Side-chain swaps in a minibinder against a HicB-like antitoxin

An exposed protein strand poses a double chemical problem. Its backbone offers hydrogen bonds that need a well-aligned partner, while the side chains around it, here a mix of greasy and charged groups, need suitable neighbours of their own. The site in question belongs to a HicB-like antitoxin domain-containing protein from Pleomorphomonas, and the binder is an 84-residue minibinder. All structures and binding outcomes here are computed, not measured.

Target sequence: MAYAVALIHEEENSSFGVSFPDFPGCVSAASNLNDAIARAAVALAAHVKTLGENSQTLPALRTIDDIRRTLEIREAIIAAVPVDMPGKSIPVQITLNEHLLAALDRSAKASGTTRSDKIAEAIRASLRV

Starting binder: SNKLLVYIDEERDGFLVVLVGEGGFFFIFLLKYTEKNKKRVDELVKYFKKVNPDIEVIEKIVTEEDRKEVDSLLEEVFGYKSNN

Here is the predicted structure of the unmutated complex.
Amino acid sequence: MAYAVALIHEEENSSFGVSFPDFPGCVSAASNLNDAIARAAVALAAHVKTLGENSQTLPALRTIDDIRRTLEIREAIIAAVPVDMPGKSIPVQITLNEHLLAALDRSAKASGTTRSDKIAEAIRASLRV
Amino acid sequence: SNKLLVYIDEERDGFLVVLVGEGGFFFIFLLKYTEKNKKRVDELVKYFKKVNPDIEVIEKIVTEEDRKEVDSLLEEVFGYKSNN
């Protein structure tokens, strides 16, 4: 899991704008801080997914220190937003209880997806906040 | 289980809000230490409790032991360097 730096600014109308310095054009806004953060995470995930699907070069994720050198962020709320950066699939070998694996396979079939996708979905759910 | 850490770091003039999940996955928020931001931190705490009612919330003033742990986390995620 990679992390992108987000800058969150309160607007004069008490709404919140979120931008990602490494992803120009990836922005969100909402009437409150919590919604702004949630929408920003969704917007970033969609933006990165689109870049990956088009085989476009992904920007390098700068550190907060690098961004601070170029921007006045003293008054902004700074967030590290987790993002699933596109990458190549890497084969792995795992050992699971046979009954657990059978249950997983039934769930995958019922959802119209694969064992690998179901495992990845479970890992992602385990890693989210 | 997941933890929400609300650190007050008066030396760095800020709030550090860390959402720690299983496997080391987290959100981090850095806010200047102001009355306005104290209210925002309270809103963040309420939000994360709503999303995960079982979350353990820890609010404290940063100690030297905490600072070492926090500095390691910030370096891993943000590339911050310790000021030690």

The binder's third strand initially pairs with the backbone of target I78 and A80. Its first helix lies against target E10, L33 and N34, and its second reaches target Y3 and I64. Each design below makes swaps in the template, meaning the best binder so far.

Design 1. Problem: What does F78Y, which adds a hydroxyl to a ring in the second helix, do? Solution: Computed binding stays about level, and the template is unchanged. F78 rests against target V5, I64 and A80, whereas tyrosine keeps only I64. New contacts elsewhere, including a salt bridge from binder R12 to target D65, may compensate.

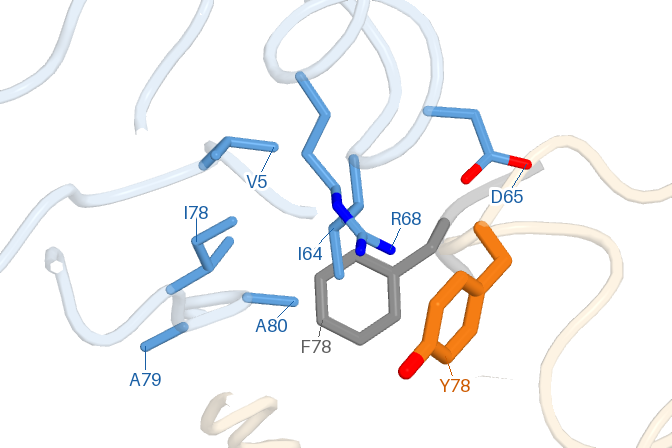
F78Y beside target V5, I64 and A80, with the old side chain gray, the new one orange and target residues blue. These views use one predicted model apiece and draw its polar contacts as dashes; the text follows the consensus of the predictions, so the two can differ.

Design 2. Problem: How does the all-aromatic set L44F/Y47F/F78W fare? Solution: Computed binding goes down. In the template, these helix positions touch target L33, N34 and the V5/I64/A80 patch, respectively. The variant cannot be placed reliably on the target. Crowding by larger side chains is plausible, but no single swap can be blamed.

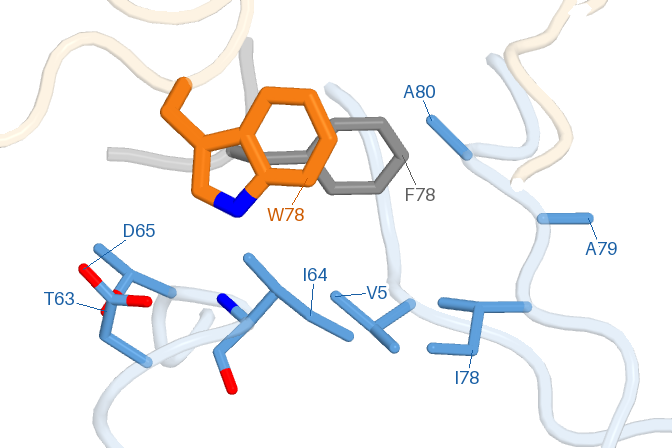
F78W near target V5, I64 and A80, overlaid on the template's pose.

Design 3. Problem: What follows from I28A/K36E/E43D, spanning the third strand and first helix? Solution: Predicted binding is about the same, so the template stays. Binder A28 and D43 preserve the hydrogen bonds to target A80 and N34. Reversing the charge at binder position 36 removes its salt bridge with target E10, though the combined result hides each swap's own effect.

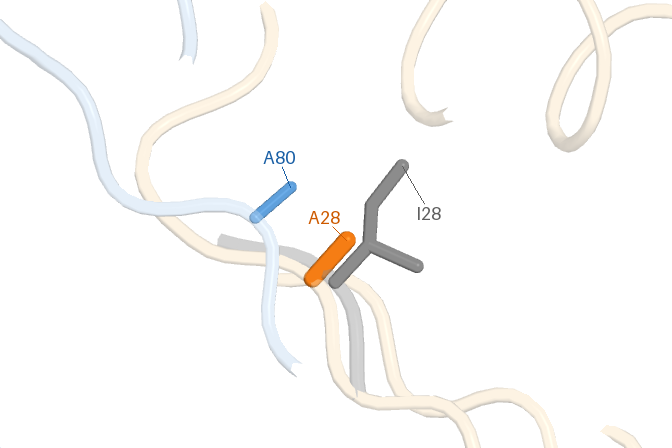
I28A beside target A80.

Design 4. Problem: What happens when L44K puts a charge in the first helix? Solution: The swap is predicted to impair binding. L44 sits against target L33, and with lysine no dependable complex emerges. A likely reason is that a charged group is costly to pull out of water and into a greasy contact.

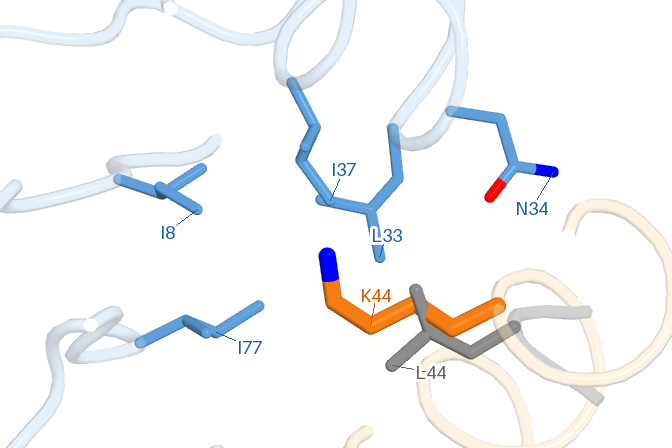
L44K near target L33, N34 and I37, overlaid on the template's pose.

Design 5. Problem: How does the third strand respond to L31Y? Solution: Computed binding hardly moves, and the swap is not kept. L31 touches target I77, while tyrosine lies against target R74 and makes a backbone hydrogen bond with A76. The binder shifts, with its F27 replacing its I28 as the backbone partner of target A80. Similar outcomes can thus conceal different strand alignments.

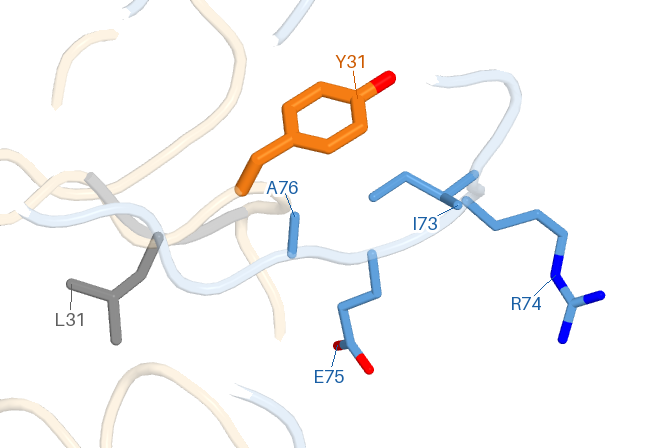
L31Y near target R74 and A76, with the old binder laid onto the new pose.

Design 6. Problem: What is the effect of replacing three aromatic rings through F29D/Y47I/Y80G? Solution: Computed binding drops, and the binder's position becomes uncertain. In the template, F29 covers target I37 and A79, binder Y47 meets target N34, and binder Y80 meets target I64 and D65. Lost nonpolar surface or a buried aspartate could each contribute.

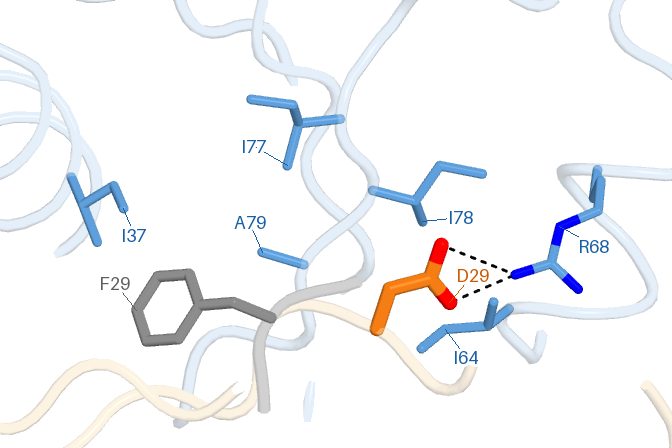
F29D among target I37, I77 and A79.

Design 7. Problem: Where does F29K/L44F/V77L, touching the third strand and both helices, lead? Solution: It is predicted to impair binding. The original residues make hydrophobic contacts with target I37 and A79, L33, and Y3, respectively, and the variant finds no convincing fit. Lysine facing a nonpolar patch is one suspect, although both other swaps add bulk.

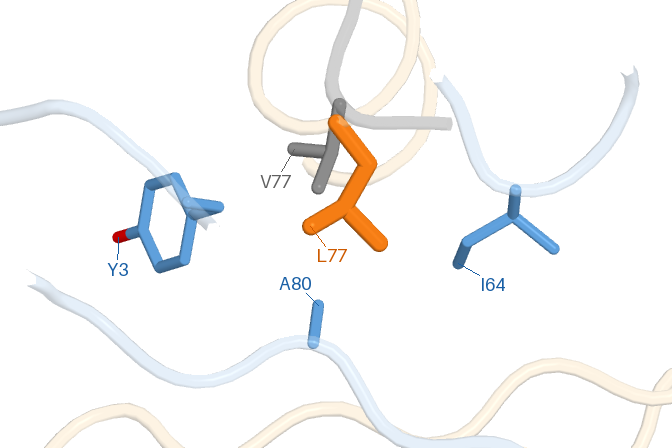
V77L near target Y3, I64 and A80.

Design 8. Problem: What does F29Q do on its own? Solution: Computed binding falls. The ring that covers target I37 and A79 gives way to a polar amide, and the model no longer settles on a trustworthy arrangement. Because this swap stands alone, it suggests that binder position 29 needs a hydrophobic side chain.

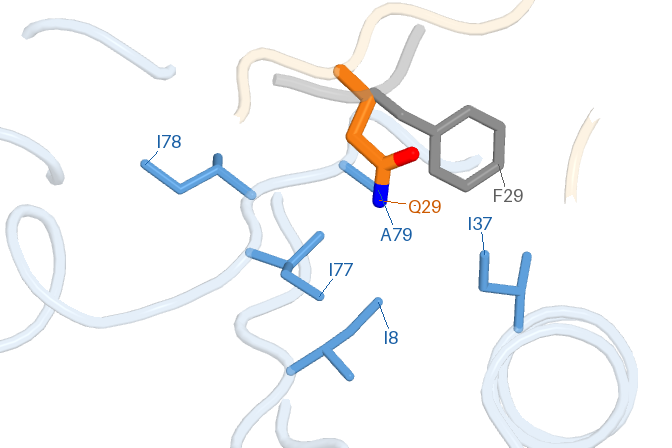
F29Q among target I8, I37, I77 and A79.

Design 9. Problem: How do the charged replacements L31E/R40K/E43D play out? Solution: Together they are predicted to impair binding, leaving the new contacts unresolved. Binder L31 and R40 originally touch target I77, and the arginine also reaches target L33 and forms a salt bridge with E10. Binder E43 hydrogen-bonds to target N34. Glutamate may suit I77 poorly, or lysine may miss arginine's reach.

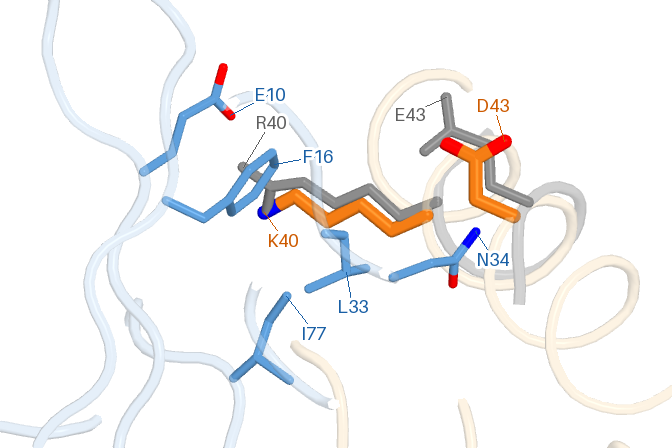
R40K and E43D near target E10, L33, N34 and I77, overlaid on the template's pose.

Design 10. Problem: And what of E43D alone? Solution: Computed binding is essentially unchanged, as is the template. The shorter residue loses the hydrogen bond to target N34, and binder R40 slips off target L33. Those contacts appear dispensable, which points toward the other swaps, or their combination, in design 9.

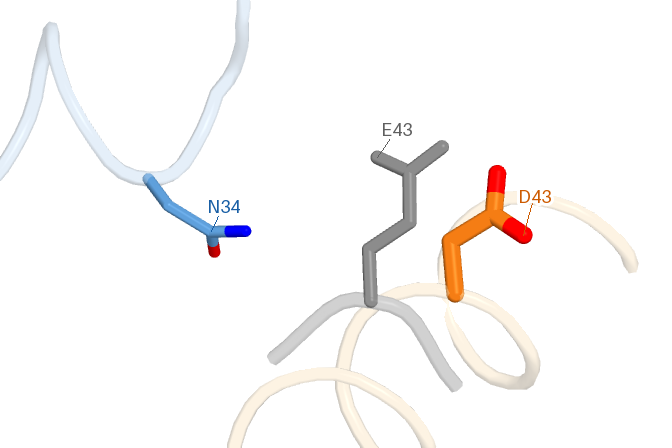
E43D beside target N34.

Design 11. Problem: What comes of F25I/F29Q/G79Y, in the third strand and a loop? Solution: Computed binding goes down, with no reliable docking. Binder F25 originally contacts target M1 and residues L127 to V129, while binder G79 only grazes target T63. F29Q, which removes the ring from target I37 and A79, could account for the result by itself, so little is learned about its companions.

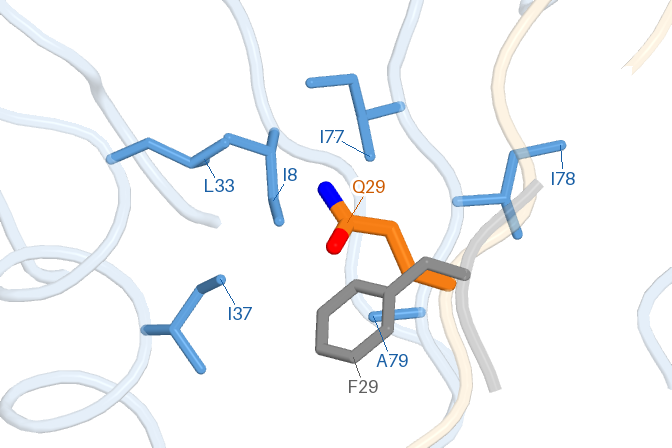
F29Q near target I37, I77 and A79, overlaid on the template's pose.

Design 12. Problem: How does I28S, in the middle of the pairing strand, affect things? Solution: It is predicted to impair binding, and the complex becomes ill-defined. I28 bonds to target A80 through its backbone, which serine could also do, so the contacts do not explain the loss. Perhaps a polar hydroxyl is poorly accommodated here.

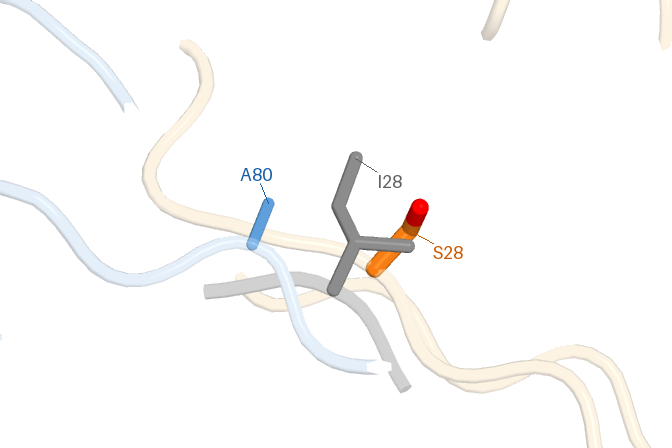
I28S beside target A80, overlaid on the template's pose.

Design 13. Problem: What do the helix swaps R40M/Y47T/F78W bring? Solution: Computed binding declines, and no credible placement is found. Methionine cannot reproduce the salt bridge to target E10, threonine offers target N34 less surface, and tryptophan may crowd target V5, I64 and A80. F78W also appears in design 2, but neither design isolates it.

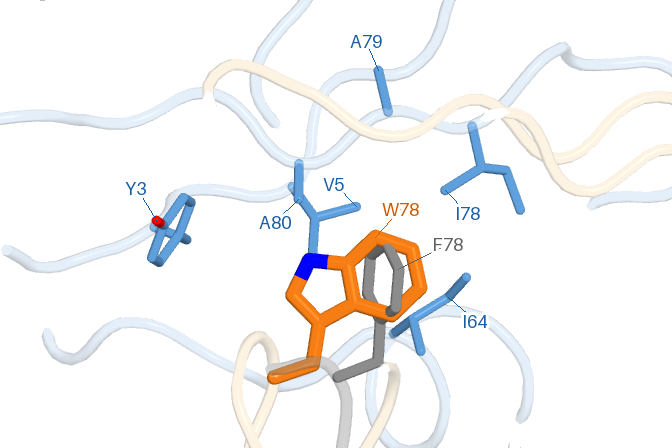
F78W among target Y3, V5, I64 and A80.

Design 14. Problem: What does I28A do by itself? Solution: Computed binding goes up sharply, and this design becomes the template. The backbone bond to target A80 remains. Binder F29 gains target I77 as binder R40 loses it, and binder F78 trades target I64 for I78. These modest changes do not fully explain so large a gain, but a small nonpolar side chain may let the strand settle without serine's polarity. In design 3, the accompanying swaps apparently mask the benefit.

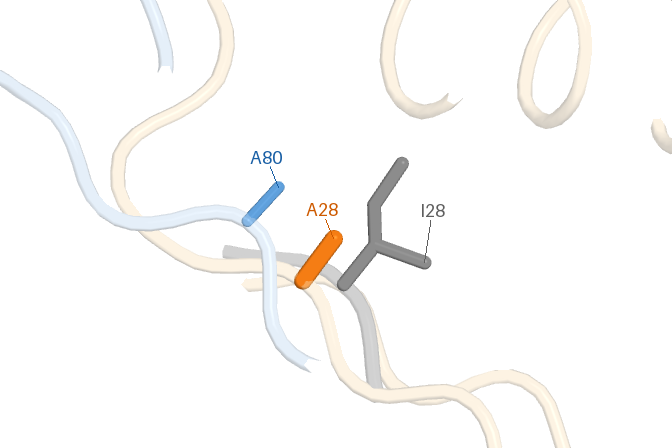
I28A next to target A80.

Design 15. Problem: With A28 in place, what does F25V/L31F/G79T change? Solution: Predicted binding holds roughly steady, and the swaps are left behind. Binder V25 keeps the hydrogen bond that F25 now makes to target Y3 but loses the packing there. Binder F31 still meets target I77, and binder T79 settles against target T63. Lost contacts elsewhere, including those with target L33 and N34, may offset that addition.

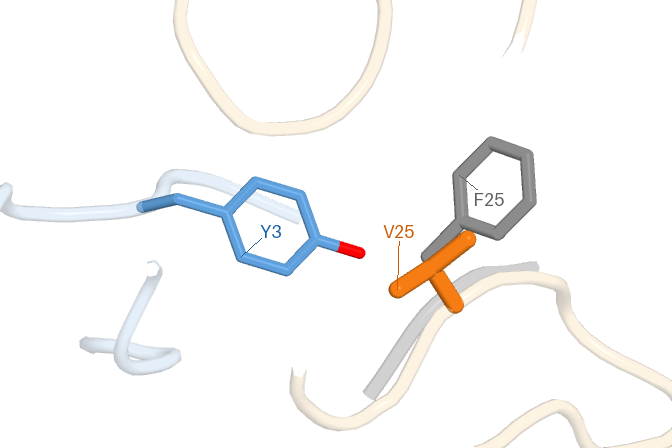
F25V beside target Y3.

Design 16. Problem: How does a larger ring on the third strand, F26W, perform? Solution: Computed binding shows no clear change, so the template stands. F26 touches target V129, and tryptophan extends this to target M1, P82 and R128, while binder F29 loses target I77. Extra contact around the target's chain ends may be worth little, since termini are often mobile.

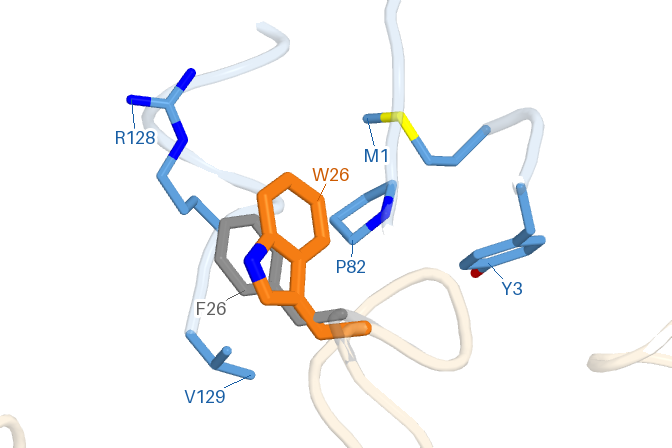
F26W among target M1, P82, R128 and V129.

Design 17. Problem: What results from F26E/F29L/F48Y, in the third strand and first helix? Solution: The set is predicted to improve binding and becomes the template. Binder L29 retains the ring's contacts with target I37, I77 and A79, consistent with a need for hydrophobicity more than aromaticity. Binder E26 leaves target V129 and only brushes P82, while binder Y48 comes just within reach of target N34. Nearby, binder F25 gains target P82 and V129 as binder F27 loses target V81 and P82, and binder R40 regains target I77. The credit cannot be divided among the swaps.

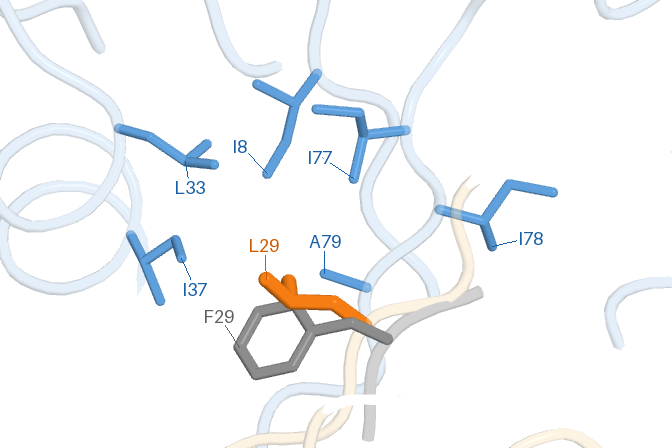
F29L among target I37, I77 and A79.

Design 18. Problem: What does the smaller, more polar side chain of L31T do? Solution: Computed binding remains about even, and the template keeps leucine. Threonine still touches target I77, plausibly through its methyl group. Binder F25 loses target P82 and V129, and binder R40 loses target I77, so those contacts alone may not explain the previous gain.

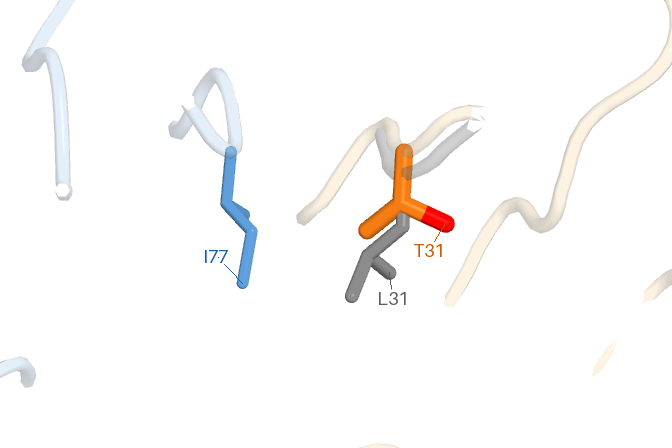
L31T beside target I77.

The best overall is design 17, which carries F26E/I28A/F29L/F48Y. It has a confidently modelled interface and is predicted to bind far better than the start.

Final binder: SNKLLVYIDEERDGFLVVLVGEGGFEFALLLKYTEKNKKRVDELVKYYKKVNPDIEVIEKIVTEEDRKEVDSLLEEVFGYKSNN

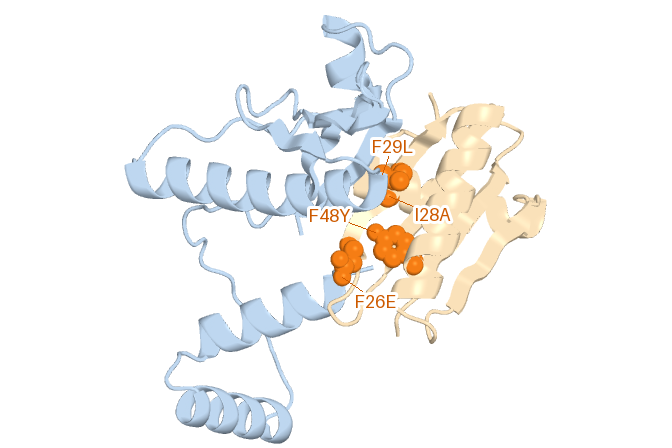
The final complex, with the target pale blue, the binder pale orange and side chains that differ from the start as orange spheres.

For this target, the predictions favor a binder strand whose positions 28 and 30 pair with the backbone of target A80 and I78, with binder F25 covering target Y3, P82 and V129. The clearest preference is for a small nonpolar residue at binder position 28, where alanine far outperforms isoleucine and serine trails both. Position 29 suits a hydrophobic side chain, leucine or phenylalanine, over target I37 and A79. Binder positions 26, 31 and 43 are more forgiving.

Around that strand, the favored models keep binder L44 on target L33, binder Y47 on target N34, and the positive binder residues K36 and R40 beside target E10. Binder V77, F78 and Y80 supply nonpolar and aromatic cover for target Y3, A80 and I64. The predictions argue against polar or charged side chains at binder positions 28, 29 and 44, and, more tentatively because the evidence comes from combined swaps, against phenylalanine at 44, tryptophan at 78 and giving up the salt bridges to target E10.